Client: The target is dihydroneopterin aldolase from Eikenella.

Target sequence: MDTVFLHGLKAQTLIGVFDWERRQPQTVLLDIDIRADLGAAEKSDNVADTISYAEAAELVTAALAGQQFFLLEALAGYVAQLLLKHFPSCESVRIKAVKPGILPGVASVGVVMERGRVEAT

Starting antibody Fv: VH: EVQLVQSGAEVKKPGSSVKVSCKASGGKFSIQIISWVRQAPGQGLEWMGGIFPVIDDTNYAQKFQGRVTITADESTSTAYMELSSLRSEDTAVYYCARLKLLAAEKSIWGQGTLVTVSS VL: NFMLTQPHSVSESPGKTVTISCTRSSGRITYELVYWYQQRPGSAPTTVIYRDDKRPSGVPDRFSGSIDSSSNSASLTISGLKTEDEADYYCQSRDFYTGHIVFGGGTKLTVL

Computed backbone of the complex, before any changes:
């Protein structure tokens, strides 16, 4: 199982429960690991046979700009489902979502979530 | 720039259904949340529901739950709203709109489709 | 769901200032962004305020938006009223729990 990844992706969304968080978009940092079989792309050297990390970045950024969340868990779960739905060859995704500089004395707070495809039998 | 073009006016009988189309151009259709909003003559704006095409996620106002079906066809970049069991009070202008709250300064609205329900 | 209550109509003379209120019936006004639309007869709505208090390009700076958390309301203020400002105005927000979009009942502004 191979991985296409995007680390340090910046996306704006409404995230958090405080009044100021509801009125101002915040930048979240995303590390995204997309697990898939890349064997066809290895043989063909054709972008159509892989998962485009540029397409994934555009999709996630656009989608989060149209959404809002209280919790990072909800945000990360949303991103995971979005990627699984959009990329049929994606077997699973791992999402690290981070809000930098939110707590005094803490450089960052975040969640890490992993979600796989549920296949029909 | 995103543009939304709707199908033409329709005249319908009570008890029938109507299906209004909304063709999007510009931007990437799959990631655009498309809402449907209606306005009866002399009345205010009323949100009916919306769709996020990429994951086929629909959301309906409770008033229209069970009568409205919103779908999207990514191959034609077209959203649809079907309203069933029409009554005279369903006479309205029906808008599709992109009401993307964070990503843009302005909403994008279709030109509106007049649906008249009369016997 | 919640309601957004606006006055049915307001009127004022050219050059004066008018404020249109938008009161949220339940849940906090501060949890979701508020948008304001202008609509003239026969036309689709257009945005005059986005994200509570910001103006799109091309909207005159005499239009302003504000939030008052203590009264759980939003306001659209139009100063230096012109006859061209005569229109219907709608506030809009979203229900956090359901994701449903909610419009205010609308306010007819008459410039006398």
């Amino acid at each position: 199982m191979d991985t296409v990844f995007l680390h340090g992706l910046k996306a704006q969304t409404l995230i958090g429960v405080f009044d100021w968080e509801r009125r101002q978009p915040q930048t979240v940092l995303l590390d995204i690991d997309i697990r898939a079989d890349l064997g066809a792309a290895e043989k063909s050297d054709n972008v159509a046979d892989t998962i485009s990390y540029a397409e994934a970045a555009e999709l996630v950024t656009a989608a989060l700009a149209g959404q809002q969340f209280f919790l990072l868990e909800a945000l990360a779960g949303y991103v995971a489902q979005l990627l699984l739905k959009h990329f049929p060859s994606c077997e699973s995704v791992r999402i690290k979502a981070v809000k930098p500089g939110i707590l005094p004395g803490v450089a960052s707070v975040g969640v890490v979530m992993e979600r796989g495809r549920v296949e029909a039998t | 720039e995103v543009q939304l073009v709707q199908s033409g006016a329709e005249v319908k009988k009570p008890g029938s259904s109507v299906k209004v189309s909304c063709k999007a151009s510009g931007g990437k259709f799959s990631i655009q949340i498309i809402s449907w909003v209606r306005q009866a003559p002399g009345q205010g704006l009323e949100w009916m529901g919306g769709i996020f095409p990429v994951i086929d996620d629909t959301n309906y106002a409770q008033k229209f739950q069970g009568r409205v079906t919103i779908t999207a066809d990514e191959s034609t970049s077209t959203a649809y709203m079907e309203l069933s069991s029409l009554r005279s009070e369903d006479t309205a202008v029906y808008y599709c709109a992109r009401l993307k709250l964070l990503a843009a300064e302005k909403s994008i609205w279709g030109q509106g489709t007049l649906v008249t329900v009369s016997s | 769901n919640f309601m957004l209550t606006q006055p049915h109509s307001v009127s004022e003379s050219p050059g004066k200032t008018v404020t249109i209120s938008c009161t949220r019936s339940s849940g906090r006004i501060t949890y979701e962004l508020v948008y304001w639309y202008q609509q003239r007869p026969g036309s689709a709505p257009t945005t005059v305020i986005y994200r509570d208090d910001k103006r799109p390009s091309g909207v005159p700076d005499r239009f302003s938006g504000s939030i008052d958390s203590s009264s759980n309301s939003a306001s659209l203020t139009i100063s230096g009223l012109k006859t061209e400002d005569e229109a219907d105005y709608y506030c809009q927000s979203r229900d956090f729990y359901t994701g449903h979009i909610v419009f205010g009942g609308g306010t007819k502004l008459t410039v006398l």

Consultant: Every structure and change in binding here comes from a computer model's assessment of each variant's interface, not from measurement.

Client: Numbering sequentially along the heavy chain (HC) and light chain (LC), what does LC p.Tyr31Asp do?

Consultant: It is expected to hurt. In CDR-L1, Tyr31 rests against target Phe70 and hydrogen-bonds through its backbone to target Arg22. The mutant has no reliable predicted placement, so I can only infer that the aromatic ring helps steady this starting interface.

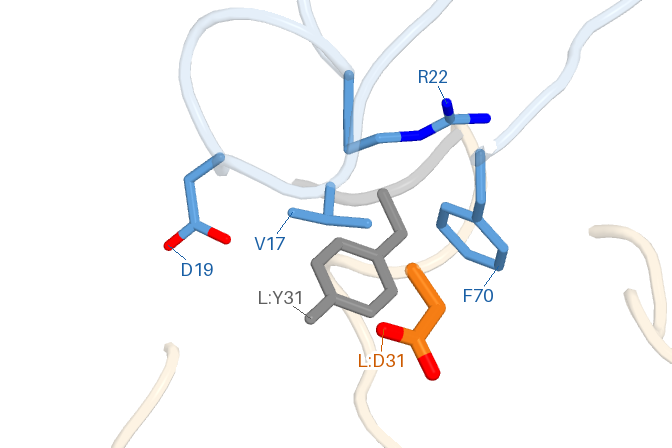
LC p.Tyr31Asp, with the old side chain in gray, the new one in orange, and target Val17, Asp19, Arg22 and Phe70 in blue. These views use one predicted model apiece and draw its polar contacts as dashes; the text goes by what most predictions agree on, which may be fewer bonds.

Client: What about LC p.Asp52Gly, in CDR-L2?

Consultant: Predicted affinity decreases. Asp52 forms a salt bridge with target Arg23, and glycine has no side chain to offer. Losing that charge pair is a likely cause, though the mutant's binding geometry is uncertain.

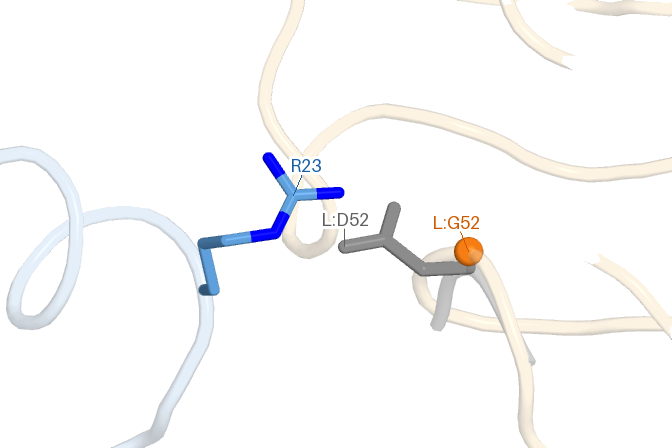
LC p.Asp52Gly, laid onto the starting design's pose, with target Arg23.

Client: And LC p.Thr30Tyr?

Consultant: The predicted effect is negative. Thr30, in CDR-L1, lies against target Asp19. A large ring may fit poorly where a compact polar side chain sits, but the modelled complex is too uncertain to show that.

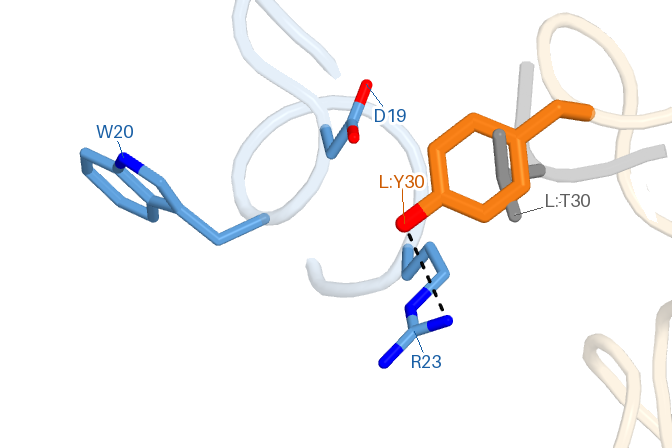
LC p.Thr30Tyr with target Asp19, Trp20 and Arg23.

Client: How does LC p.Tyr31Gln fare?

Consultant: It comes out behind in the prediction, with no dependable arrangement on the target. Glutamine is neutral, so aspartate's charge alone is unlikely to explain the earlier result. Both replacements remove the ring that meets target Phe70, which may matter in this background.

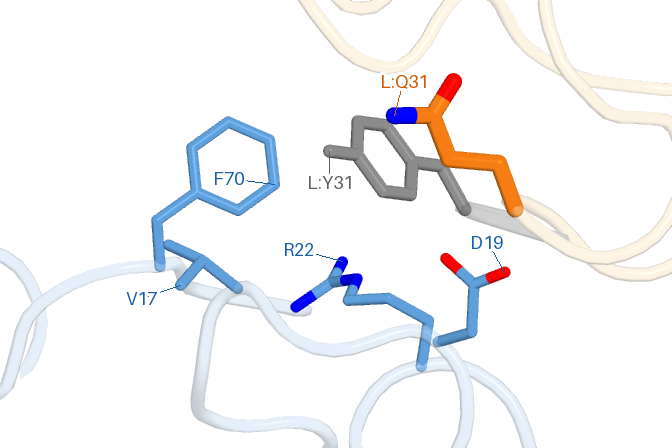
LC p.Tyr31Gln with target Val17, Asp19, Arg22 and Phe70.

Client: What happens with HC p.Lys28Asn, in CDR-H1?

Consultant: This is expected to hurt. The replacement removes a positive charge, but Lys28 has no consistent target contact in the starting design, and the mutant cannot be placed with confidence. The contacts leave this result unexplained.

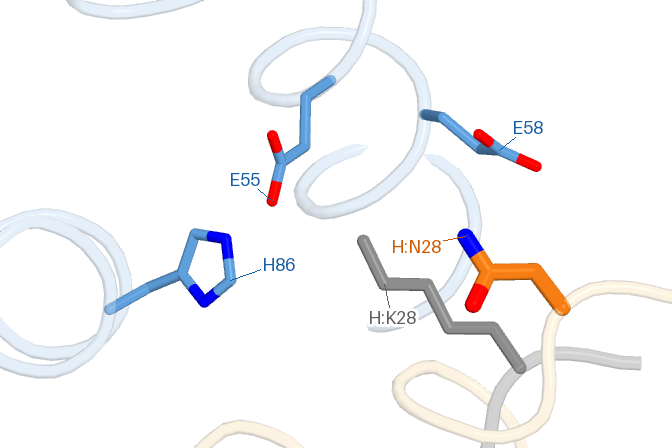
HC p.Lys28Asn with target Glu55, Glu58 and His86.

Client: And LC p.Thr30Lys?

Consultant: Predicted affinity decreases. Lysine could in principle pair with target Asp19, which threonine touches, but no clear binding mode emerges. Since tyrosine also loses here, the position may prefer a short side chain. The starting design remains the reference, our best so far.

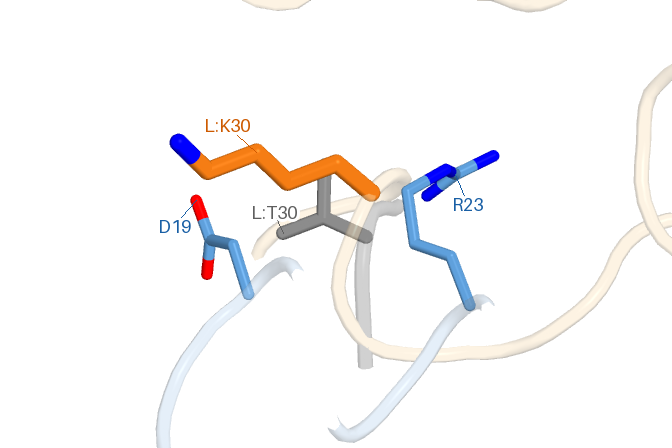
LC p.Thr30Lys, laid onto the starting design's pose, with target Asp19 and Arg23.

Client: What does LC p.Glu32Ser do?

Consultant: Predicted affinity increases sharply, and this mutant becomes the reference. In CDR-L1, Glu32 simply leans on target Gln68, whereas serine hydrogen-bonds to it. A small, neutral hydroxyl probably suits that amide better than a long, charged side chain that is costly to shield from water. The gain comes despite HC Leu102 losing contact with target Leu14.

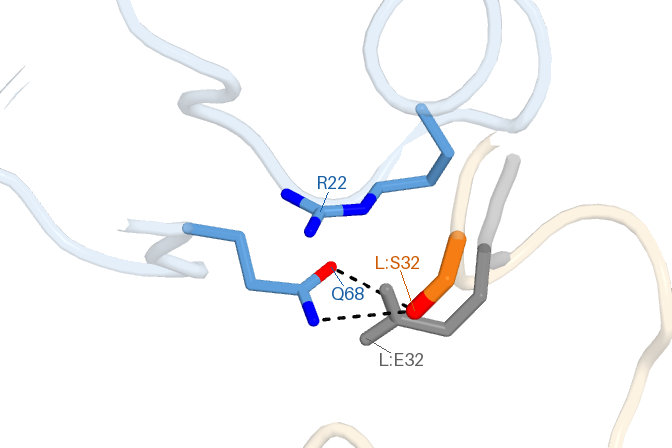
LC p.Glu32Ser with target Arg22 and Gln68.

Client: On that reference, what about HC p.Ile31Leu?

Consultant: It is expected to help and is carried forward. Ile31, in CDR-H1, touches Glu58 and Ala62 on a target helix. Leucine keeps both and adds target Leu59, perhaps because branching farther from the backbone extends its hydrophobic reach. LC Thr30 also gains contact with target Arg23.

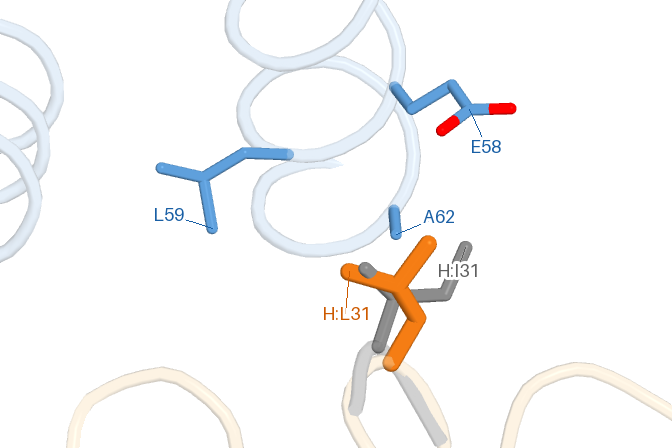
HC p.Ile31Leu with target Glu58, Leu59 and Ala62.

Client: And HC p.Ala103Leu, in CDR-H3?

Consultant: This mutant comes out ahead in the prediction and is the new reference. Alanine makes no lasting contact, while leucine reaches target Gln12, Pro25 and Ala65, plausibly filling space that a methyl group leaves empty. Elsewhere, LC Arg94 gains a hydrogen bond to the backbone of target Gly66, and HC Leu101 loses contact with target Gly66 and Gln67.

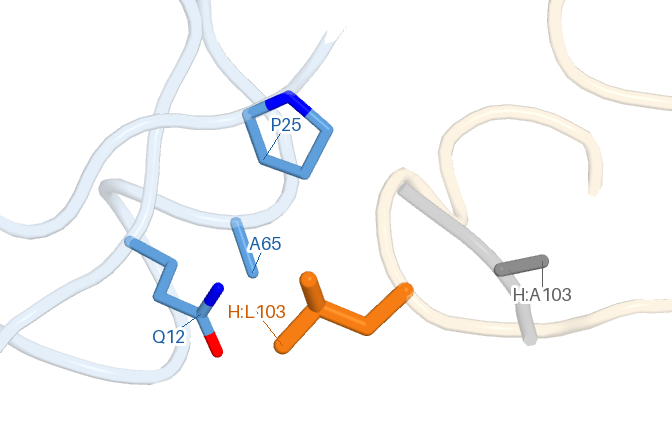
HC p.Ala103Leu with target Gln12, Pro25 and Ala65.

Client: How about its neighbor, HC p.Leu102Trp?

Consultant: The predicted effect is strongly negative, so leucine stays. In the reference, Leu102 nestles against target Thr13, Leu14, Pro25 and Ala65, sharing a backbone-to-backbone hydrogen bond with Ala65. Tryptophan touches all four, adds target Gln12, and hydrogen-bonds to the backbones of target Ala65 and Gln67. However, HC Leu103 loses target Gln12 and Pro25, and HC Lys28 loses its packing against target Glu58. The bulky ring seems to make its contacts at other residues' expense.

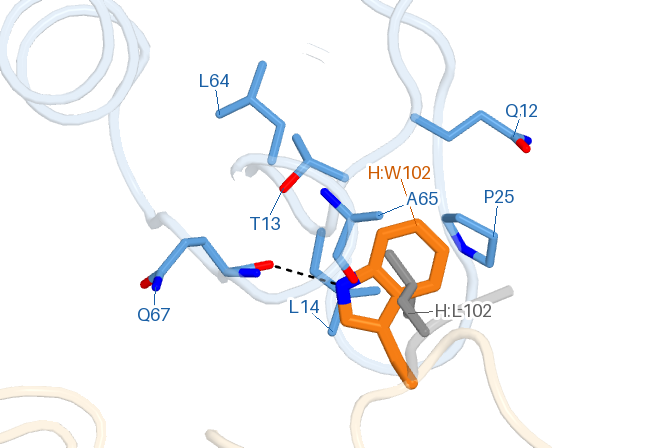
HC p.Leu102Trp with target Gln12, Thr13, Leu14, Pro25, Ala65 and Gln67.

Client: What does LC p.Phe96Val do?

Consultant: Predicted affinity increases, making this the reference. At this CDR-L3 position, both side chains touch Gln68, Phe69 and Phe70 in a target loop. The differences lie elsewhere: LC Arg94 now meets target Gln68 and LC Tyr97 meets target Phe70, while HC Leu102 loses target Leu14. The smaller valine may let CDR-L3 settle closer.

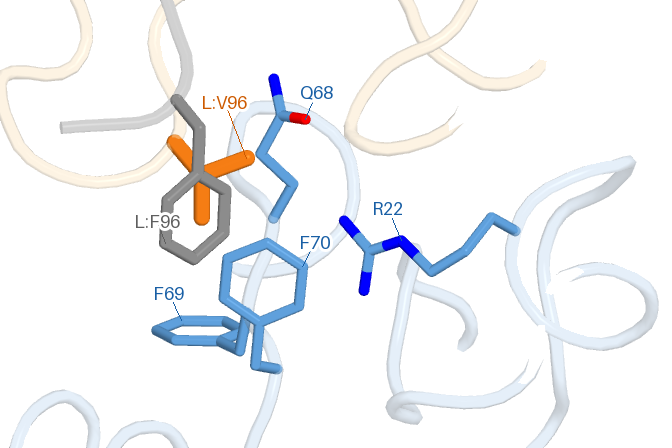
LC p.Phe96Val with target Arg22, Gln68, Phe69 and Phe70.

Client: What about LC p.Tyr31Asp in this background?

Consultant: Predicted affinity is about unchanged, and the reference keeps tyrosine. Aspartate preserves the backbone hydrogen bond to target Arg22 and the contact with target Phe70. HC Lys100 also reaches target Gly66, and LC Arg28 hydrogen-bonds to the backbone of target Val17. The same replacement is unfavorable in the starting design, so the interface may now depend less on this ring.

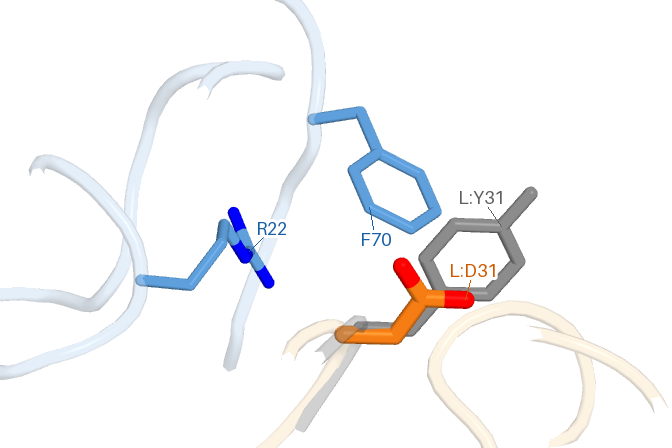
LC p.Tyr31Asp with target Arg22 and Phe70.

Client: And HC p.Leu31Tyr?

Consultant: It comes out roughly level in the prediction, so leucine remains. Either side chain covers target Glu58, Leu59 and Ala62. This helix face apparently has room for a ring but offers it no new partner.

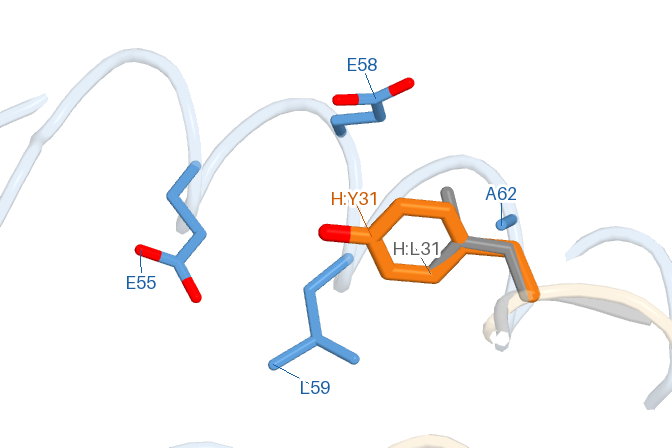
HC p.Leu31Tyr with target Glu55, Glu58, Leu59 and Ala62.

Client: How does HC p.Leu101Ile fare?

Consultant: The predicted effect is about neutral, and the reference stands. Both isomers only graze target Ala65 from CDR-H3, so shifting the branch point probably changes little.

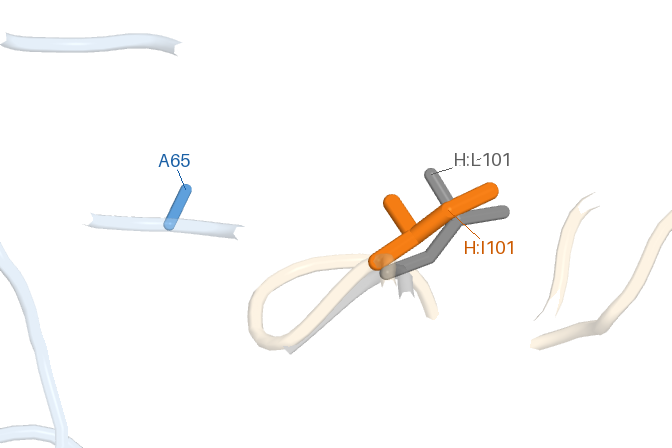
HC p.Leu101Ile with target Ala65.

Client: And LC p.Arg94Tyr, in CDR-L3?

Consultant: It is expected to make little difference and is not kept. Arginine hydrogen-bonds to the backbone of target Gly66, tyrosine bonds to target Gln67 instead, and both lie against target Gln68. HC Lys100 picks up a contact with target Gly66. It looks like an even trade of polar contacts.

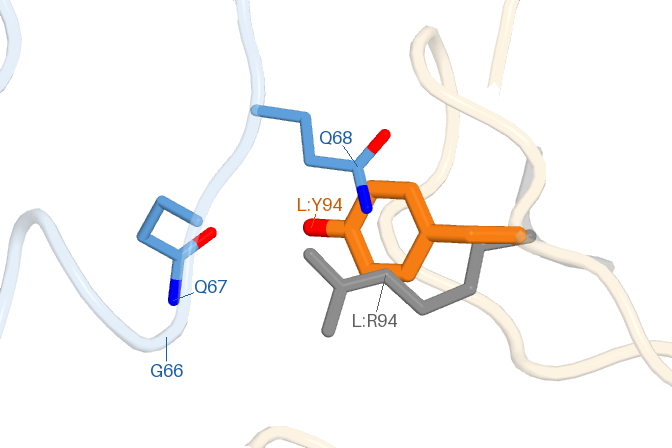
LC p.Arg94Tyr with target Gly66, Gln67 and Gln68.

Client: Which design is best overall?

Consultant: The one combining HC p.Ile31Leu + p.Ala103Leu with LC p.Glu32Ser + p.Phe96Val. It comes out far ahead of the start in the prediction, with a confidently modelled interface.

Its sequence is: VH: EVQLVQSGAEVKKPGSSVKVSCKASGGKFSLQIISWVRQAPGQGLEWMGGIFPVIDDTNYAQKFQGRVTITADESTSTAYMELSSLRSEDTAVYYCARLKLLLAEKSIWGQGTLVTVSS VL: NFMLTQPHSVSESPGKTVTISCTRSSGRITYSLVYWYQQRPGSAPTTVIYRDDKRPSGVPDRFSGSIDSSSNSASLTISGLKTEDEADYYCQSRDVYTGHIVFGGGTKLTVL

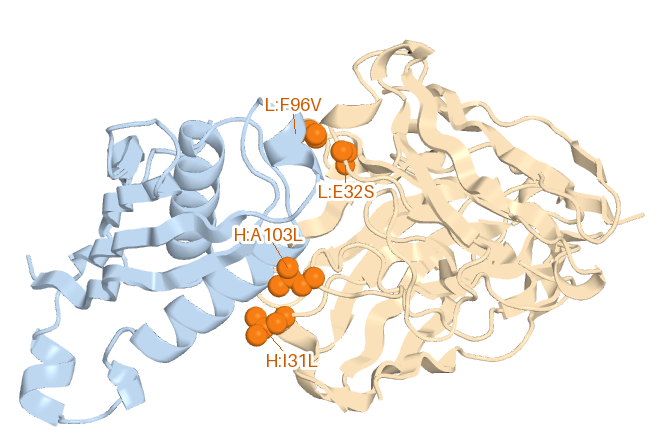
The whole final complex, with the target in pale blue, the binder in pale orange, and side chains that differ from the start as orange spheres.

Client: So what does this target want from a binder?

Consultant: Along the target loop from Gln68 to Phe70, the predictions favor compact side chains: a hydrogen-bonding serine at LC 32, the largest single gain, and valine over phenylalanine at LC 96. They favor leucines at HC 102 and 103 around target Pro25 and Ala65, and leucine or tyrosine at HC 31 against the helix carrying target Leu59. HC Phe52, Val54 and Ile55 add hydrophobic contact with the target's helices, though no mutant tests them.

They also favor keeping LC Asp52 opposite target Arg23, the short LC Thr30 beside target Asp19, and HC Lys28, which forms a salt bridge with target Glu58 in the final model. HC 101 and LC 94 each tolerate the one alternative tried.

The predictions argue against tryptophan at HC 102, long or bulky residues at LC 30, and removing the LC Tyr31 ring before the rest of the interface is improved. Extra bulk appears useful where it reaches uncovered target surface, and costly where it displaces a neighbor's contacts.